# Antibody replacements at a helical site on a YozE SAM-like domain

This site sets small and aliphatic side chains among carboxylates, amides and an arginine, across helices and an adjoining loop. A binder has to cover the nonpolar surface while compensating the polar groups for the water they lose. The target is a YozE SAM-like domain-containing protein from Gammaproteobacteria, and the binder is an antibody Fv.

Target sequence: MNEKTERYADEMFPSDYESWRYCIEGKCGQSLTPEFLQARIAILGDPHHEESRRFASLYGEPWREQVLAWFQRAADEAR

Starting design: VH: QVQLQESGPGLVKPSQTLSLTCSFSGFSFSTDVFWVGWIRQPSGKGLEWLAYIFFTGSTYYNPSLKSRLTISKDTSKNQVSLKITSVTAADTAVYFCARLYVTYFDYWGQGTLVTVSS VL: DIQMTQSTSSLSASVGDRVTITCRASQRINDEVAWYQQKPGKAVKLLIYYASSLQSGVPSRFSGSGSGTDYTLTISSLQQEDFATYFCQQYSGGRWTFGQGTKLEIK

All structures and binding effects here are computed predictions, not laboratory measurements. Residues are numbered sequentially along each chain, without an antibody numbering scheme. Each step modifies the current lead, initially the starting design, and is compared with it.

## Step 1: heavy-chain F54Y + Y60K + Y101R

In CDR-H2, F54 rests against target A42, G45 and D46, while Y60 touches target P47 and hydrogen-bonds to the G45 backbone. In CDR-H3, Y101 contacts target Q72. Predicted affinity increases, and this variant becomes the current lead.

Y54 keeps the ring's packing and adds a hydrogen bond to the target I41 backbone. K60 forms a salt bridge with target E65. R101 still touches Q72 but approaches the like-charged target R79, and heavy-chain S58 gains contacts with target P47 and H48. The new polar pairings plausibly help, though no replacement can be credited alone.

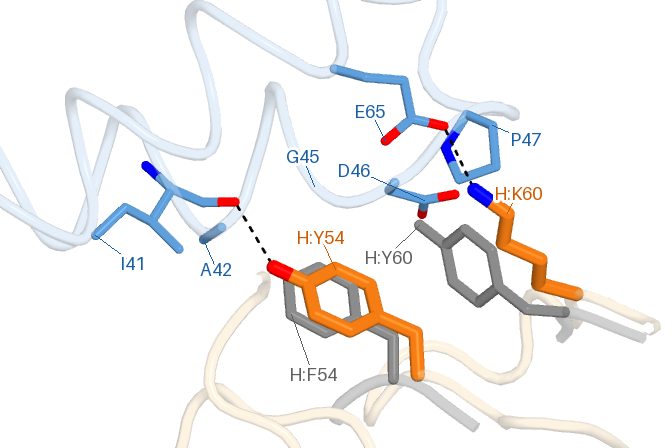
Heavy-chain F54Y + Y60K, with old side chains gray, new ones orange and target residues, including I41 and E65, blue. Throughout, dashed lines are the polar contacts of just the one model drawn; a bond that most other predictions lack is treated as absent in the text.

## Step 2: heavy-chain F55I + K60T + light-chain N30S

Heavy-chain F55 touches target A42, K60 pairs with target E65, and N30 in CDR-L1 hydrogen-bonds to target Q66. The variant comes out behind in the prediction and is dropped. None of the new residues holds a steady contact, probably because the smaller side chains fall short of their partners.

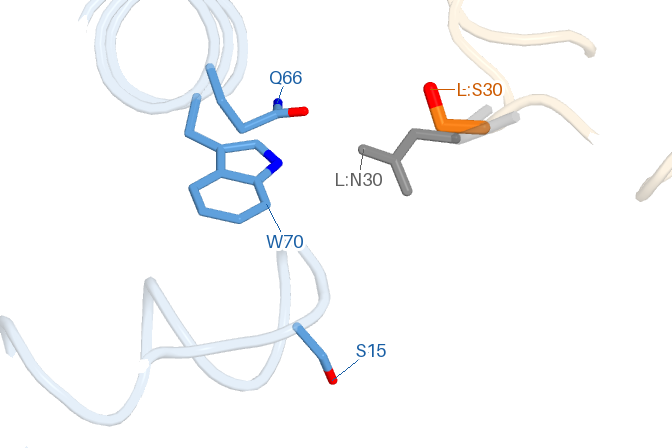
Light-chain N30S with target S15, Q66 and W70.

## Step 3: light-chain W96Y

W96 sits in CDR-L3 without a steady target contact. Predicted binding is stronger with tyrosine, which joins the current lead. Y96 has no steady contact either, and heavy-chain F55, S58 and R101 lose contacts with target A42, H48 and Q72, respectively. The contacts do not explain the gain.

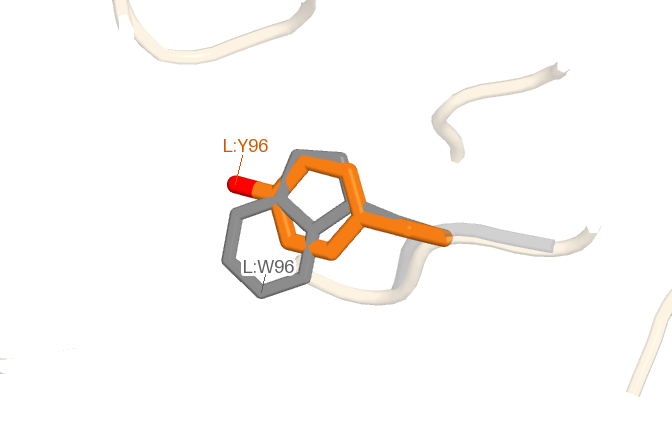
Light-chain W96Y, with no target residue near enough to draw.

## Step 4: heavy-chain Y54S + V102E + light-chain G94K

Heavy-chain Y54 hydrogen-bonds to the target backbone at I41 and A42, and V102 in CDR-H3 nestles against target L68, A69 and Q72. G94 in CDR-L3 grazes target E65. Predicted affinity decreases sharply, so the current lead stands.

The variant cannot be placed reliably, leaving its contacts unknown. Removing a ring and putting a carboxylate against nonpolar surface could both be costly.

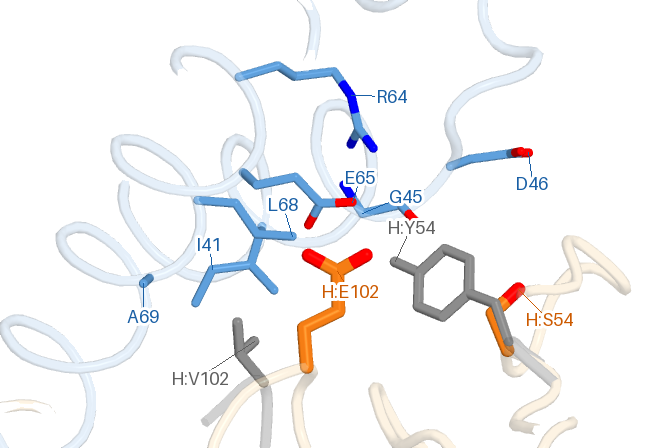
Heavy-chain Y54S + V102E laid onto the earlier design's pose, near target I41, D46, L68 and A69.

## Step 5: light-chain G94N

G94 makes only glancing contact with target E65. Asparagine is predicted to destabilize the complex and is not kept. It packs against E65, while that residue's salt bridge to heavy-chain K60 disappears. The added side chain seems to displace a more valuable interaction.

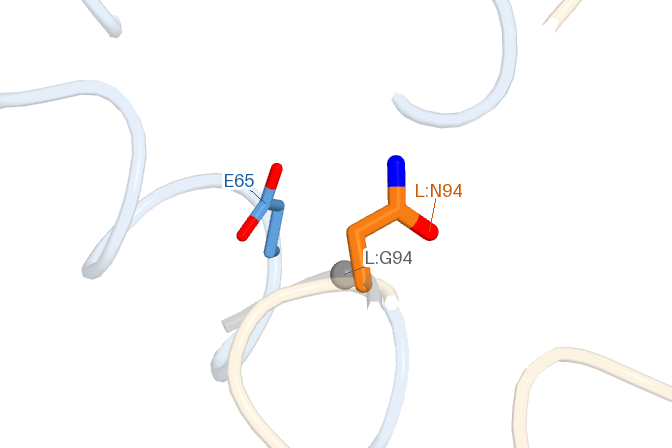
Light-chain G94N beside target E65.

## Step 6: heavy-chain V102S

V102 covers target L68, A69 and Q72. With serine, predicted binding is weaker, so valine stays. S102 reaches only Q72, and heavy-chain W35 loses target G45. The L68 and A69 patch appears to need a nonpolar partner, consistent with step 4.

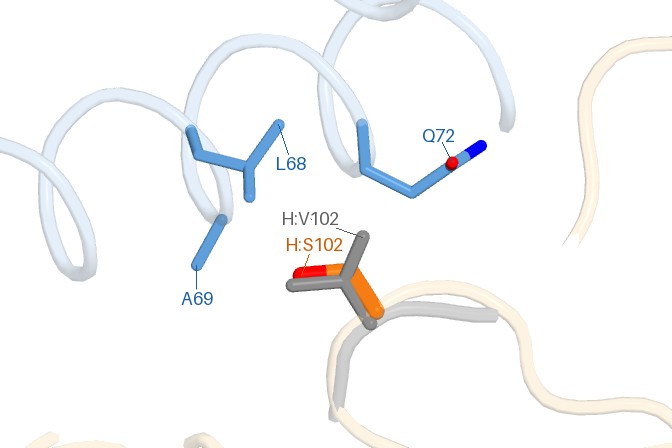
Heavy-chain V102S with target L68, A69 and Q72.

## Step 7: heavy-chain S58L

S58 in CDR-H2 hydrogen-bonds to target D46 and touches P47. Leucine comes out far behind in the prediction and is discarded.

L58 lies against target D46, P47 and H48 but has no hydroxyl to offer. Heavy-chain T56 also loses its hydrogen bond to D46, and Y54 its packing against target A42. Covering a carboxylate while removing its donors is the likely penalty.

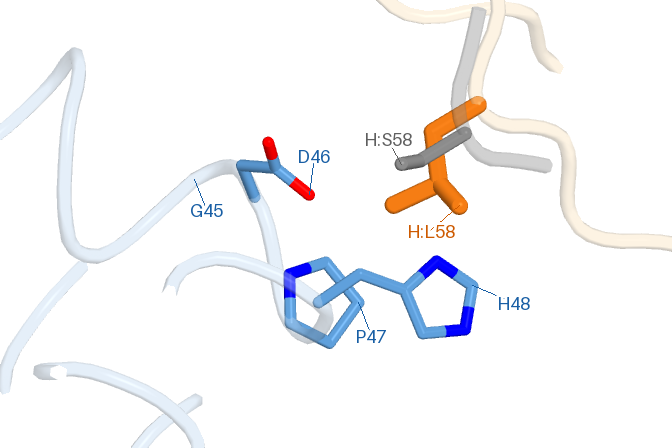
Heavy-chain S58L with target G45, D46, P47 and H48.

## Step 8: light-chain E32F

E32 in CDR-L1 hydrogen-bonds to target Q66. Predicted affinity is about unchanged, and the current lead keeps glutamate. F32 settles against target A69, which heavy-chain T103 no longer touches. The new packing may roughly offset the lost interactions.

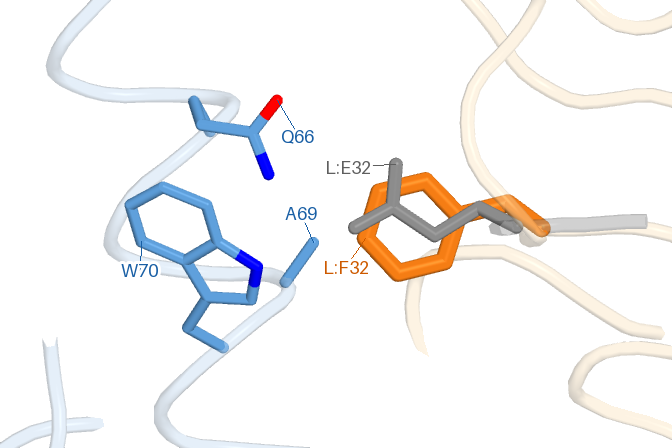
Light-chain E32F with target Q66, A69 and W70.

## Step 9: heavy-chain V36I + light-chain E32F + Y91K

V36 in CDR-H1 has no steady target contact. Light-chain E32 hydrogen-bonds to target Q66, and Y91 in CDR-L3 to target E65. Predicted binding is much weaker, and the set is dropped.

I36 stays off the target, F32 touches Q66 and A69, and K91 forms a salt bridge with E65. Since E32F alone is neutral, suspicion falls on lysine, whose ion pair may not repay the loss of the ring.

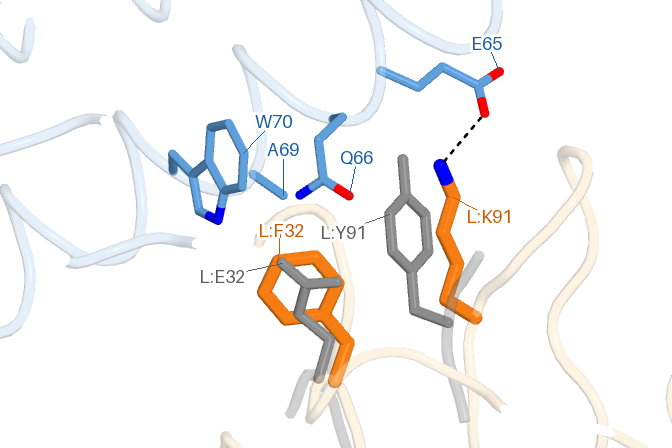
Light-chain E32F + Y91K with target E65, Q66, A69 and W70.

## Step 10: heavy-chain W35I + T56H + light-chain E32Y

W35 in CDR-H1 spans target I41, G45 and L68. Heavy-chain T56 hydrogen-bonds to target D46, and light-chain E32 to target Q66. The combination is predicted to destabilize the complex and is set aside.

H56 now hydrogen-bonds to the target A42 backbone, and Y32 to target Q66 and W70. However, I35 makes no steady contact, and heavy-chain Y54 loses its bonds to the target backbone. These losses apparently outweigh the gains.

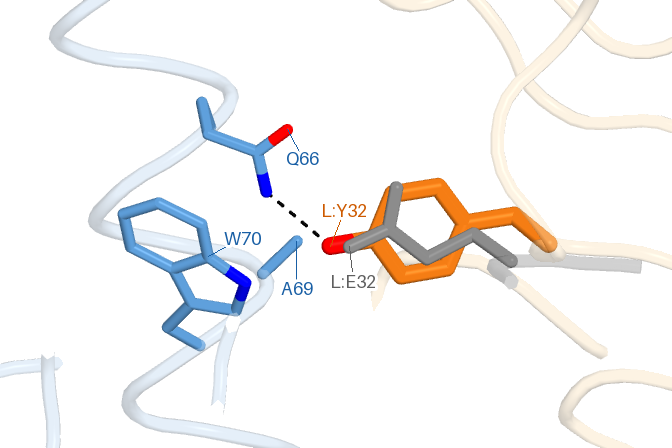
Light-chain E32Y with target Q66, A69 and W70.

## Step 11: heavy-chain S58L + V102Q + light-chain Y91R

Heavy-chain S58 and light-chain Y91 hydrogen-bond to target D46 and E65, respectively, while V102 covers the target L68 patch. Predicted affinity decreases greatly, and nothing is carried forward. No dependable pose emerges. S58L alone causes a large drop, so the share of the other replacements is unclear.

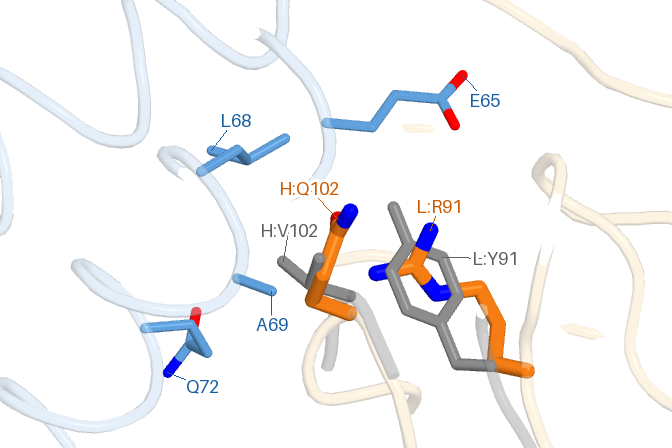
Heavy-chain V102Q + light-chain Y91R with target E65, L68, A69 and Q72.

## Step 12: heavy-chain V36I

V36 lacks a steady partner on the target. The variant comes out about level in the prediction, and valine stays. I36 makes no steady contact either. With V36I and E32F each neutral alone, light-chain Y91K is the likeliest cause of the loss in step 9, although a joint effect remains possible.

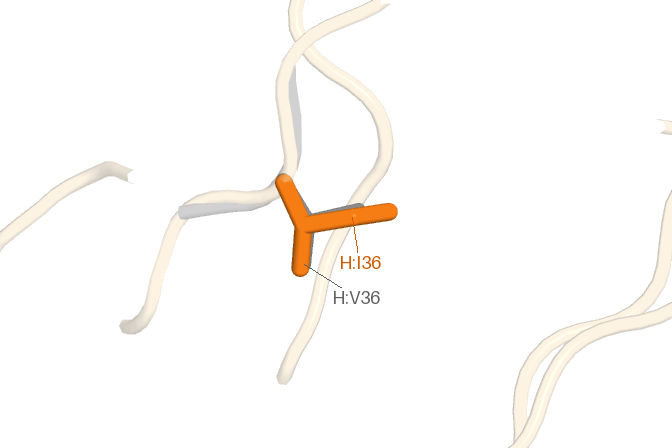
Heavy-chain V36I, with no target residue close enough to show.

## Step 13: heavy-chain S58G + light-chain D31K + Y91L

Heavy-chain S58 engages target D46 and P47, D31 in CDR-L1 brushes target R73, and light-chain Y91 hydrogen-bonds to target E65. Predicted binding is far weaker, leaving the current lead in place.

G58 and L91 only skim their partners, K31 has no steady contact, and heavy-chain W35 loses target L68. Removing hydroxyl donors from both carboxylates is a plausible cause.

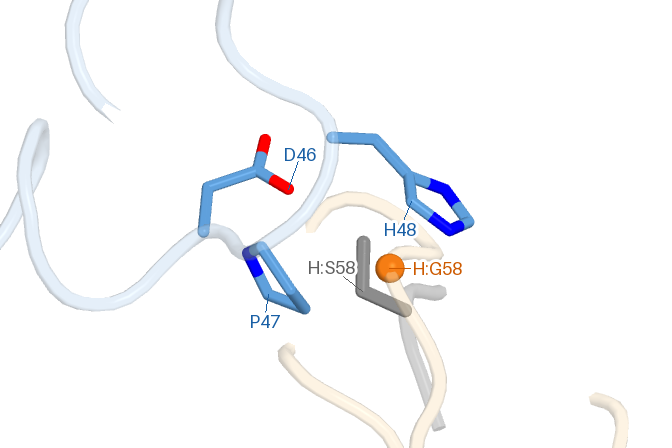
Heavy-chain S58G with target D46, P47 and H48.

## Step 14: heavy-chain F34Y + light-chain E32F + Y96F

Neither F34 in CDR-H1 nor light-chain Y96 steadily touches the target, while E32 hydrogen-bonds to target Q66. Predicted affinity decreases, and the variant is dropped. F32 rests against target Q66 and A69, and the others remain out of contact. E32F is neutral alone, which points toward F34Y or Y96F, but the contacts offer no clear explanation.

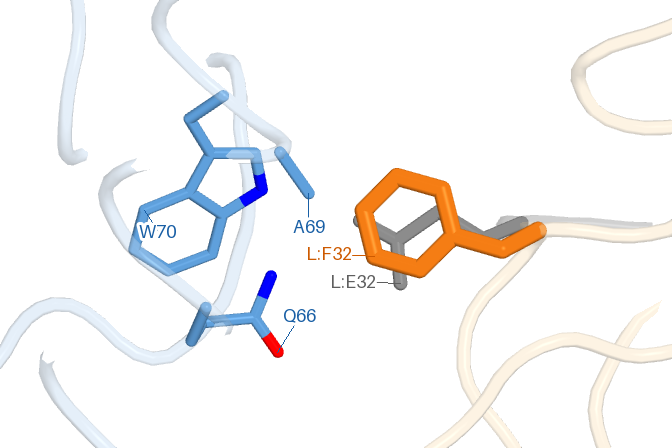
Light-chain E32F near target Q66, A69 and W70.

## Step 15: heavy-chain W35M + light-chain Y49W + Y91R

Heavy-chain W35 covers target I41, G45 and L68. Light-chain Y49, in the framework, grazes target D76, and Y91 hydrogen-bonds to target E65. The set is predicted to destabilize the complex severely and is not kept.

W49 packs against target D76 and E77, and R91 engages both the carboxylate and backbone of E65, but M35 holds no steady contact. Losing the rings at 35 and 91 may cost more than the new contacts return.

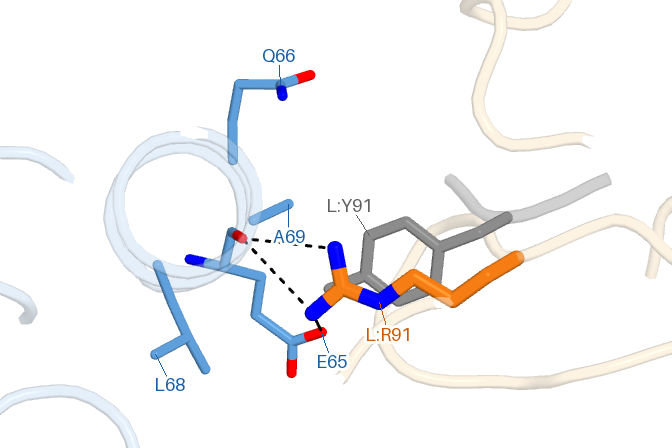
Light-chain Y91R with target E65, Q66, L68 and A69.

## Heavy-chain F54Y + Y60K + Y101R + light-chain W96Y

The best design carries the replacements from steps 1 and 3. Its predicted binding is far stronger than the start's, and its interface is modelled with confidence.

Final design: VH: QVQLQESGPGLVKPSQTLSLTCSFSGFSFSTDVFWVGWIRQPSGKGLEWLAYIYFTGSTKYNPSLKSRLTISKDTSKNQVSLKITSVTAADTAVYFCARLRVTYFDYWGQGTLVTVSS VL: DIQMTQSTSSLSASVGDRVTITCRASQRINDEVAWYQQKPGKAVKLLIYYASSLQSGVPSRFSGSGSGTDYTLTISSLQQEDFATYFCQQYSGGRYTFGQGTKLEIK

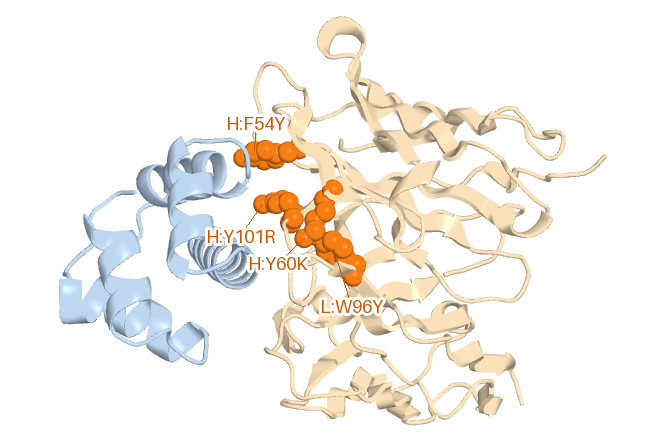
The whole final complex, with the target pale blue, the binder pale orange and side chains that differ from the start as orange spheres.

## What this target wants from a binder

The predictions favor a broad aromatic side chain at heavy-chain 35, over target I41, G45 and L68, and a compact nonpolar one at heavy-chain 102, against target L68 and A69. Tyrosine at heavy-chain 54 combines packing with hydrogen bonds to the target backbone.

The target's carboxylates each have polar partners in the favored model. D46 takes the small hydroxyl side chains of heavy-chain T56 and S58. E65 pairs with heavy-chain K60 and light-chain Y91, and D76 with heavy-chain R101 and Y104 and light-chain Y50. Elsewhere, light-chain 32 tolerates phenylalanine, and light-chain 96 prefers tyrosine to tryptophan.

Single replacements argue against nonpolar bulk at heavy-chain 58, a small polar residue at heavy-chain 102 and added bulk at light-chain G94. Less directly, combined replacements argue against shrinking heavy-chain W35 or replacing light-chain Y91, even when the replacement offers a predicted salt bridge.